The target was a TIGR02646 family protein from Fusobacterium.

Target sequence: MFKINKKEEPGFFKKFKTKKGLYNWRVYDYKIKRELKNYMLEYEQNYYCPYCELKINVEESQVEHIKPKEKFPELMHEYSNYLTGCKSPKTCGQFKANQWSEKFIDPTVEDPEEYFTYDIKTGKIIPKEKERLKVEKADYTIKVLNLNDKRLCEIRKTFIEQNLKNMECLDYIDKFPSLKEYLKENFN

Starting binder sequence: MDLKKANKVYNAMRDAMLKALKGKANKKVVIFFNDTDYAQAVKYLREKKAKTMKDIKAVMLEFFANGMKKSQGLDLLKELKKAGFSKKKIKKLD

A model of the two together, with the target as the first chain:
Amino acid sequence: MFKINKKEEPGFFKKFKTKKGLYNWRVYDYKIKRELKNYMLEYEQNYYCPYCELKINVEESQVEHIKPKEKFPELMHEYSNYLTGCKSPKTCGQFKANQWSEKFIDPTVEDPEEYFTYDIKTGKIIPKEKERLKVEKADYTIKVLNLNDKRLCEIRKTFIEQNLKNMECLDYIDKFPSLKEYLKENFN
Amino acid sequence: MDLKKANKVYNAMRDAMLKALKGKANKKVVIFFNDTDYAQAVKYLREKKAKTMKDIKAVMLEFFANGMKKSQGLDLLKELKKAGFSKKKIKKLD
Repeated sequence: MFKINKKEEPGFFKKFKTKKGLYNWRVYDYKIKRELKNYMLEYEQNYYCPYCELKINVEESQVEHIKPKEKFPELMHEYSNYLTGCKSPKTCGQFKANQWSEKFIDPTVEDPEEYFTYDIKTGKIIPKEKERLKVEKADYTIKVLNLNDKRLCEIRKTFIEQNLKNMECLDYIDKFPSLKEYLKENFN
Repeated sequence: MDLKKANKVYNAMRDAMLKALKGKANKKVVIFFNDTDYAQAVKYLREKKAKTMKDIKAVMLEFFANGMKKSQGLDLLKELKKAGFSKKKIKKLD
């Protein structure tokens, strides 16, 4: 997971929200969702899913409500509660669905680097710190996002194995920004 | 081999495929690039002893075509042709 520095709500979204009848997310048309995704991917996320850190594009992505719409209907229209995430049914926003806890590490509010590290032998993401509250928040966030899904761990493990043999390629790799920085810091 | 120039080719070909291909073919290309990175392409280029920019472009396209067929069951060159991309046009990307 990586930190998102949210920009100001874009003018096109302010204008869209002057419409009447915005009672639920289903009435948001495809055009506005696409414009939101393009803006977030280009200016806030560098075309990564913030949860799994895989490369995504506007077509294979969704607007993620960090605090879920069902539990936080008052935040449904709040740009600050959005990120663009992958569409994997087994991980990230699709897996989180309407689950919520105050233990969730919101990447728009906190820096995930303070909470997570990696096991290079397994490709697992694990708690970084031993402090009880930090461990509880990290464990909840990993669980609710299913960030140790078997396939995702295998992708991270392969990434580690290939790049430890080719450290010179890391600066050209367009995925796993947090894991990439971890490798550069600990195996350079 | 010039890793910076080879990476420009890698990224240009990837971005062209993601832009040109639609629907199920696009989804398969997304999955391929999530499972594959530049270090794997560099390994393949070195094994094939690609040195000139012409060779790098040809071997890079071979890497993607073989990898997508093996991992995703996608006939990349056929799908690119459907999208209006010739093999020659893809090789001009940088």

All structures and outcomes here were computed, so the verdicts reflect predicted interface scores and not measured affinities.

The first mutant, R46→V in helix 3 of the binder, was inferior to the starting design by the score. R46 had formed a salt bridge with the target's E168, and with valine there the binder could not be placed with confidence. A short, uncharged side chain cannot make that ion pair, which probably accounted for the loss. The starting design remained the current lead.

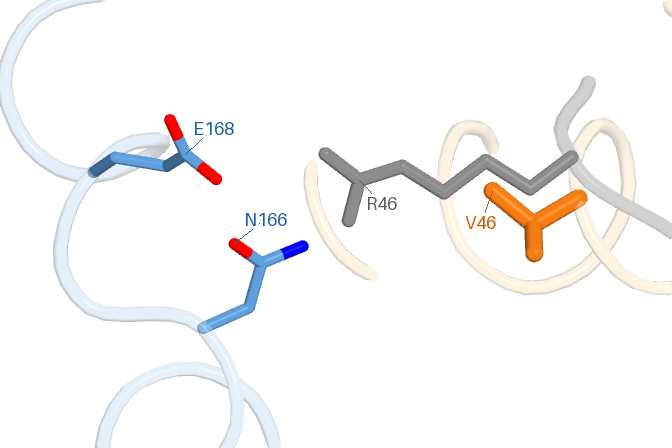
R46→V near target N166 and E168, with the old side chain in gray, the new one in orange and target residues in blue. Here and below, any dashes link polar atoms that lie close in one sampled model; the text goes by what most predictions agree on, which may be fewer bonds.

Q40→L, also in helix 3, left the score essentially unchanged. Glutamine had rested against the target's Q162, and leucine did the same, suggesting that this contact did not need an amide. A backbone hydrogen bond from binder F33 to target K175 disappeared at no evident cost. The change was not kept.

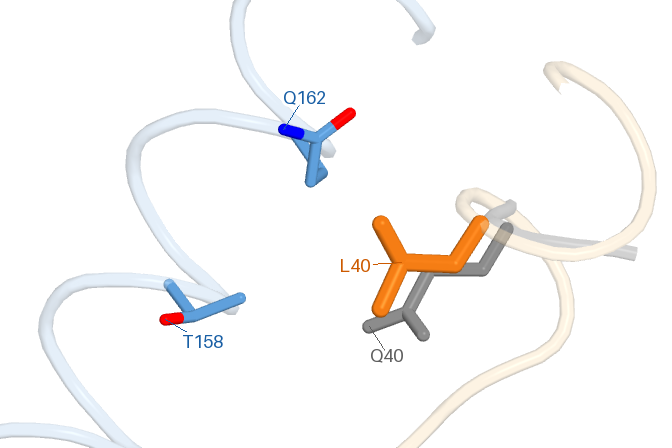
Q40→L beside target T158 and Q162.

In helix 1, N7→H was expected to reduce affinity. The asparagine had lain against the target's Y172, whereas the histidine mutant had no reliable binding mode. The larger ring may have been harder to accommodate beside the tyrosine, and N7 stayed.

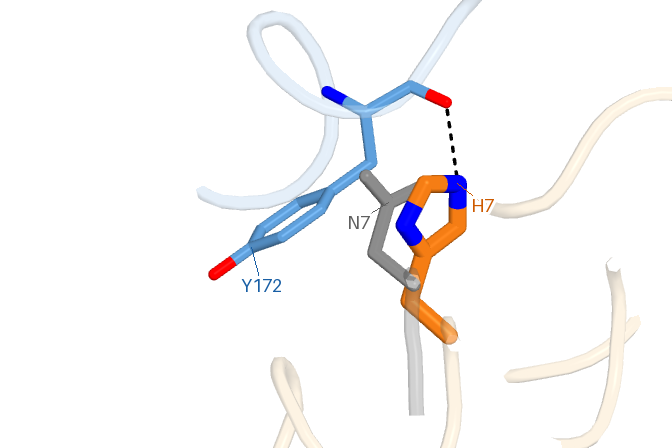
N7→H next to target Y172.

I31→D, in helix 2, was superior by the score and became the current lead. Both the old and new side chains only grazed the target's R151, while elsewhere binder Y38 gained packing against target C169. A carboxylate near an arginine could be electrostatically favorable, but no salt bridge appeared, so the local contacts did not fully explain the gain.

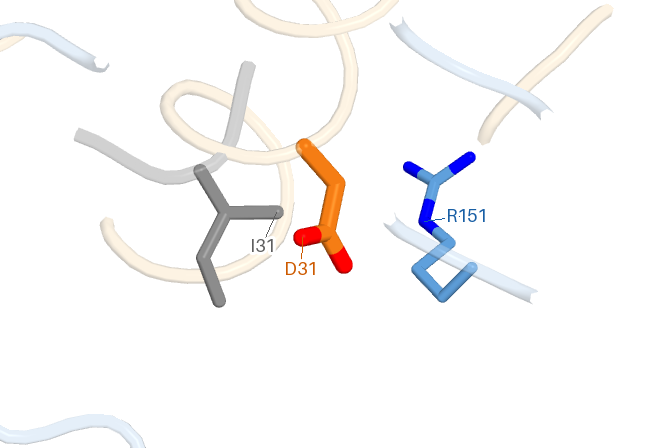
I31→D near target R151.

The triple mutant K4→I/A39→Y/R46→K, spanning helices 1 and 3, was far inferior to the current lead by the score. In the lead, K4, A39 and R46 had met the target's Y172, C169 and E168, respectively, but the mutant gave no dependable complex. Putting tyrosine where a methyl group had packed could have caused crowding, although the effect could not be separated from the other two changes.

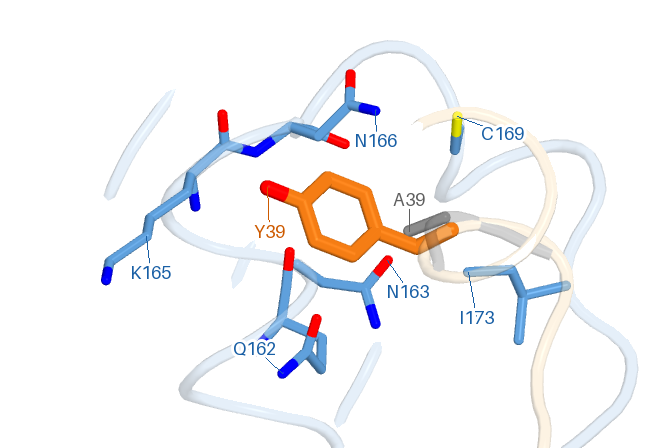
A39→Y, laid onto the earlier design's pose, among target Q162, N163, K165, N166, C169 and I173.

A large reduction in affinity was predicted for T36→D, in the loop between helices 2 and 3. T36 had made a backbone hydrogen bond to the target's K175, and with aspartate the binder's placement became uncertain. Proximity to a lysine was evidently not enough to favor an acid. The β-branched threonine may have helped shape the loop for that bond.

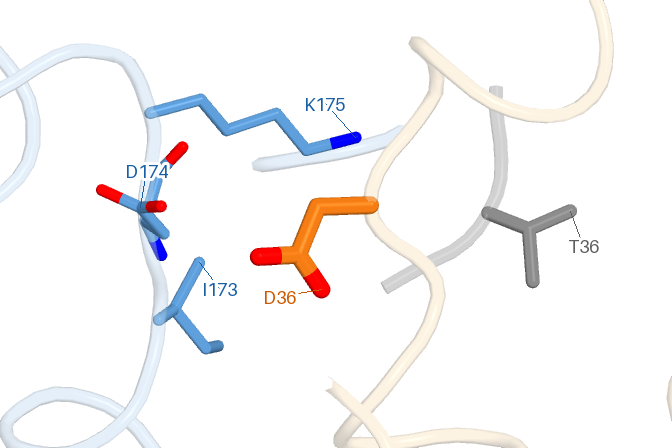
T36→D, overlaid on the earlier design's pose, with target I173, D174 and K175.

T36→Y, at the same position, was markedly inferior by the score. The tyrosine found no stable contact, and the backbone bonds to target K175 from binder positions 33 and 36 were lost. Binder K4 and Y38 also came away from target Y172 and C169, respectively, and a new hydrogen bond from binder N34 to the backbone of target K55 did not compensate. This again suggested a structural role for threonine.

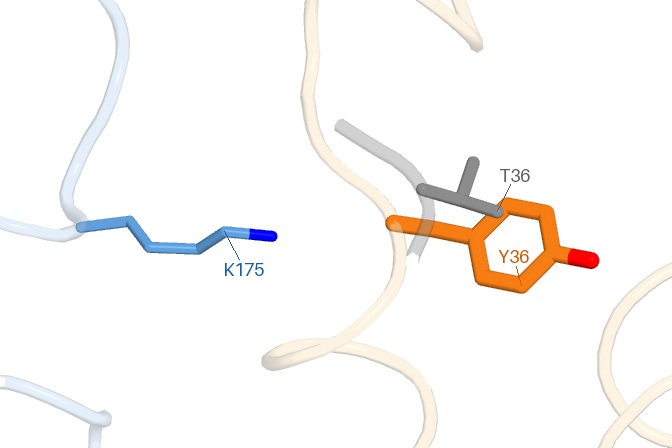
T36→Y beside target K175.

D35→I, in helix 2, was expected to enhance affinity greatly. Aspartate had formed a salt bridge with the target's R151, whereas isoleucine packed against E154, I155 and T158 on the target helix. Those residues offer a good deal of nonpolar surface, including the methylenes of glutamate and the methyl of threonine. Covering it was probably worth more than the ion pair. The current lead now carried I31→D/D35→I.

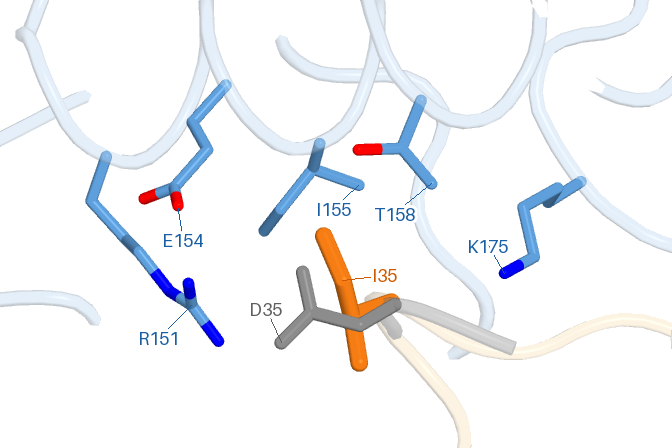
D35→I with target R151, E154, I155, T158 and K175.

N7→H/Y38→F/A65→V, in helices 1, 3 and 4, proved much inferior by the score. H7 still touched the target's Y172 and added a hydrogen bond to its backbone, F38 kept the packing against target C169 and Y172, and position 65 had no lasting contact in either form. However, binder R14 lost its salt bridge to target D174, and binder I35 slipped off target T158. Histidine was a plausible cause, having been unfavorable alone, but this mutant did not isolate it.

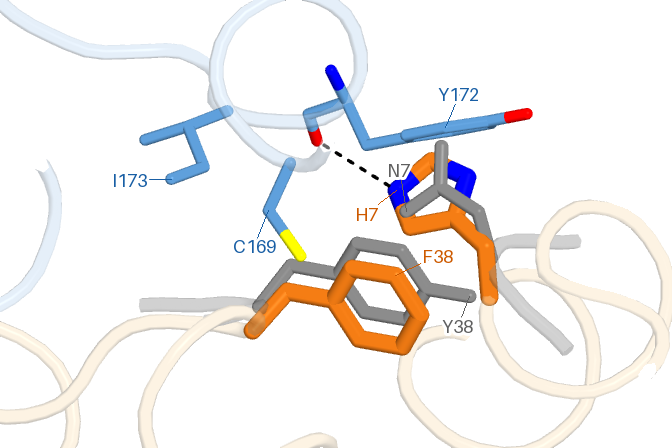
Y38→F and N7→H near target C169, Y172 and I173.

With N34→S in helix 2, predicted affinity fell. Serine kept the backbone bond to target K175 and exchanged asparagine's packing against target L54 for a hydrogen bond to target R151. Its neighbors paid a price: binder I35 lost contact with target T158, and binder T36 and D37 lost their hydrogen bonds to target K175 and N163. Perhaps reaching the arginine with so short a side chain displaced the adjoining segment.

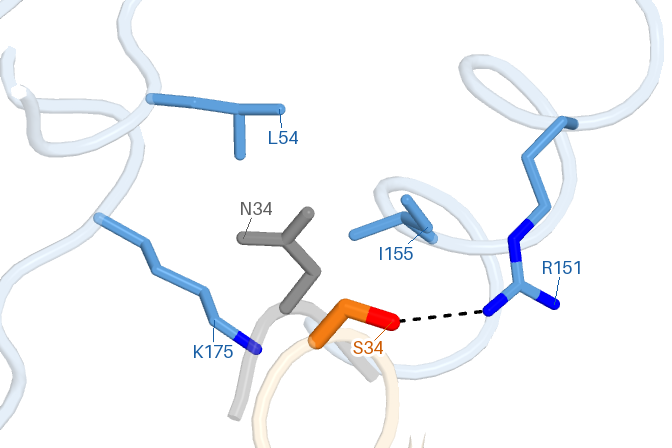
N34→S among target L54, R151, I155 and K175.

N34→Q/Y38→F/S86→D was superior by the score, and all three changes entered the current lead. Like serine, Q34 gave up target L54, bonded to target R151 and retained the backbone bond to target K175, but here the neighboring contacts survived, and binder D31 gained a backbone hydrogen bond to R151. F38 packed against target C169 and Y172 as tyrosine had, and loop position 86 made no persistent contact before or after. Glutamine's longer reach was an attractive explanation, though no single change could be credited.

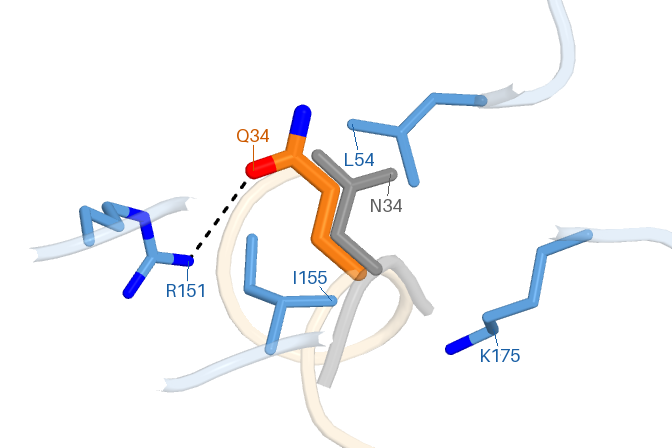
N34→Q among target L54, R151, I155 and K175.

The charge reversal D37→K, in the loop before helix 3, was expected to reduce affinity sharply. D37 had hydrogen-bonded to the target's N163 while lying against its I173, and no convincing complex emerged with lysine. A long, positive side chain whose tip cannot accept a hydrogen bond was presumably a poor substitute for a compact acceptor.

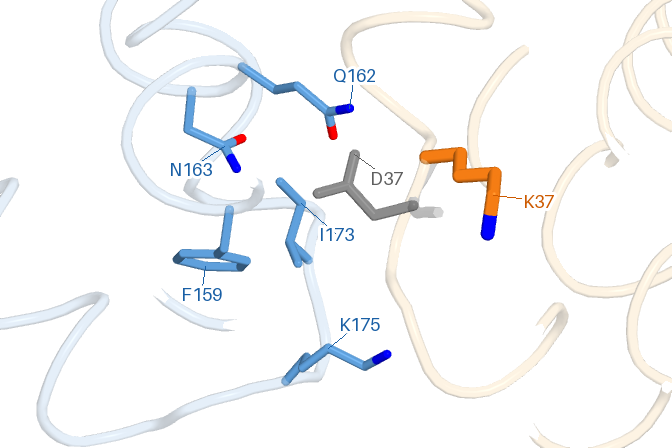
D37→K with target F159, Q162, N163, I173 and K175.

By the score, N7→L/D37→L/F38→V was far inferior. The original residues had together engaged target N163, C169, Y172 and I173, and without them the binder had no well-defined position. Leucine removed the hydrogen-bonding group at 37 and the amide at 7, while valine removed the aromatic ring at 38. Any or all of these could have contributed.

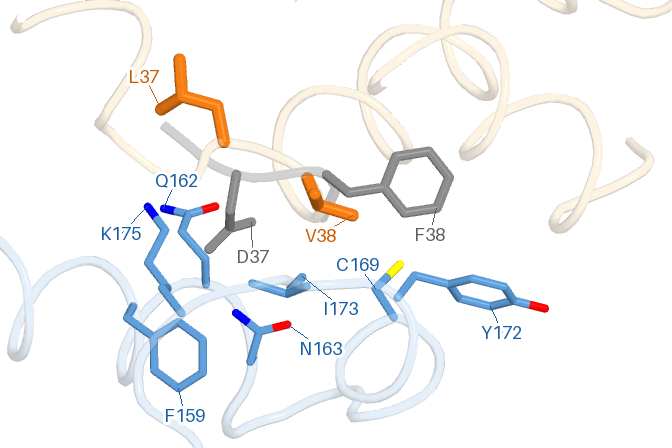
D37→L and F38→V, laid onto the earlier design's pose, near target N163, C169, Y172 and I173.

R14→N/F33→E/I35→D, in helices 1 and 2, brought a steep drop in expected affinity. In the current lead, R14 had paired with target D174, the F33 backbone had bonded to target K175, and I35 had covered target E154, I155 and T158. The mutant could not be positioned reliably. It undid the favorable isoleucine substitution, and it also shifted the binder's charge toward negative near acidic target residues, so several causes were possible.

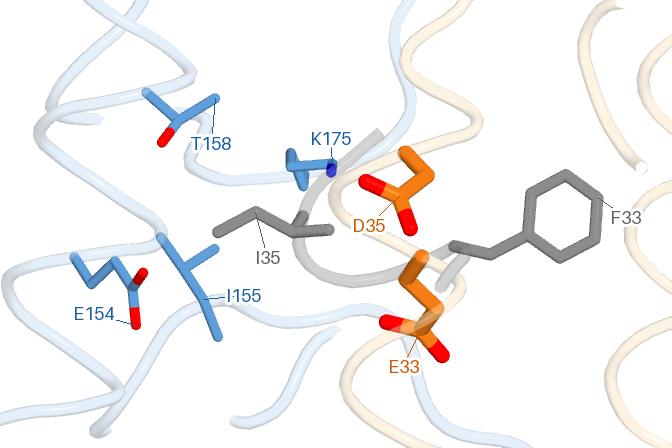
I35→D and F33→E, overlaid on the earlier design's pose, with target E154, I155, T158 and K175.

K4→M, near the start of helix 1, was substantially inferior by the score. Lysine had packed against the target's Y172, which methionine only brushed. Farther away, binder D31 lost its backbone bond to target R151, and binder I35 lost target E154 and I155. Lysine may have helped set the orientation of the whole binder, a role that a nonpolar chain of similar length apparently did not fill.

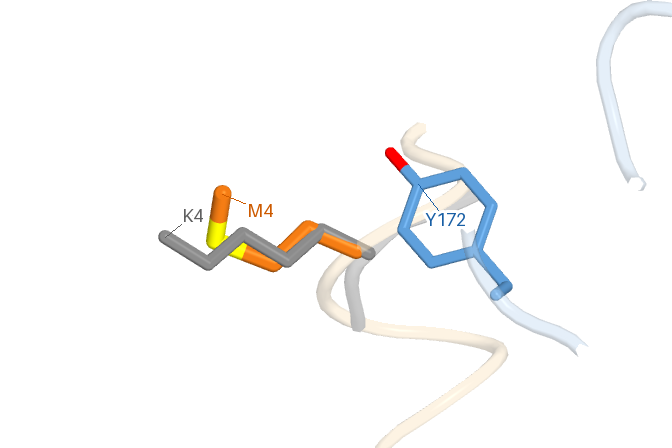
K4→M next to target Y172.

On its own, F33→E in helix 2 was predicted to reduce affinity severely. The only contact of F33 had been its backbone bond to target K175, yet the mutant yielded no trustworthy complex. The contacts did not explain this, since glutamate has the same backbone and Q40→L had lost that bond without penalty. The ring may instead have supported the binder's own fold.

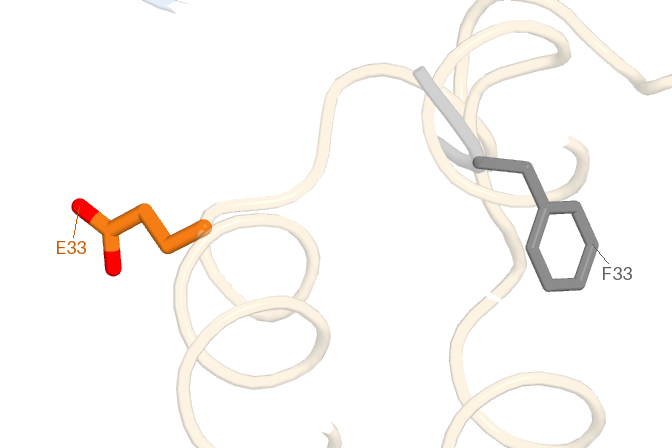
F33→E, laid onto the earlier design's pose, with no target residue close enough to be drawn.

A39→S, in helix 3, scored about level with the current lead. Alanine had sat against target Q162 and C169, and serine kept the latter contact while trading the former for a hydrogen bond to target N163. There seemed to be room for a hydroxyl, but the new bond brought no net benefit, and alanine was retained.

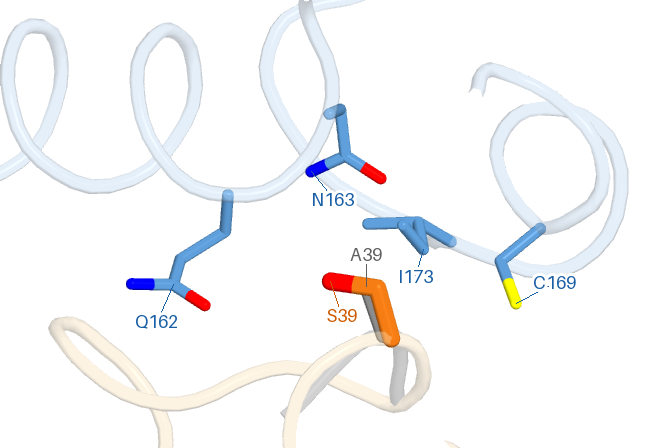
A39→S among target Q162, N163, C169 and I173.

The loop change D37→T was greatly inferior by the score. Where aspartate had bonded to target N163 and packed against I173, threonine only skimmed those residues and target F159, Q162 and K175. Binder D31 also lost its bond to target R151, and binder I35 lost target E154 and T158. Being small and polar was apparently insufficient, and the position seemed to need aspartate's charge or geometry.

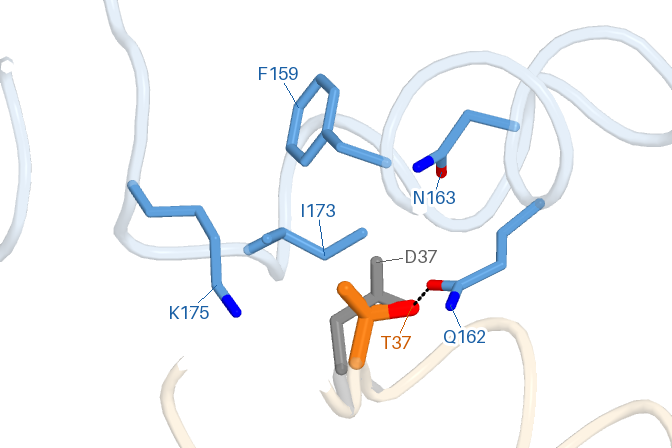
D37→T with target F159, Q162, N163, I173 and K175.

The best design overall was I31→D/N34→Q/D35→I/Y38→F/S86→D. It was far superior to the starting design by the score, and its interface was predicted with confidence.

Final binder sequence: MDLKKANKVYNAMRDAMLKALKGKANKKVVDFFQITDFAQAVKYLREKKAKTMKDIKAVMLEFFANGMKKSQGLDLLKELKKAGFDKKKIKKLD

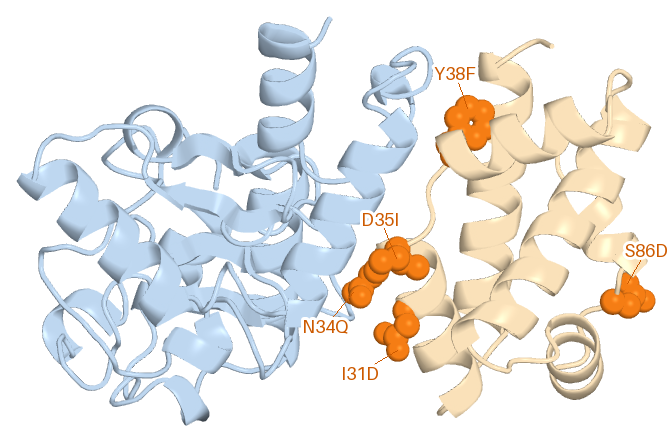
The final complex, with the target in pale blue, the binder in pale orange and side chains that differ from the start as orange spheres.

Against this target, the predictions favored a hydrophobic side chain at binder position 35, where isoleucine covered target E154, I155 and T158 and gave the largest gain. Beside it they favored polar residues facing target R151: aspartate at 31 and glutamine at 34, although glutamine was tested only in combination. In the binder's loop, they preferred T36, with its backbone bond to target K175, and D37, against target N163 and I173.

Around target C169 and Y172, the preferred binder packed L3, K4, N7, V42, an aromatic ring at 38 and a small residue at 39. Its R14 and R46 supplied positive partners for target D174 and E168. Leucine at 40 and serine at 39 were tolerated without gain.

The predictions argued against replacing binder T36 or D37, and against methionine at 4, histidine at 7, glutamate at 33, serine at 34 and valine at 46. Nor did they reward an added hydrogen bond when established contacts elsewhere in the interface were lost along with it.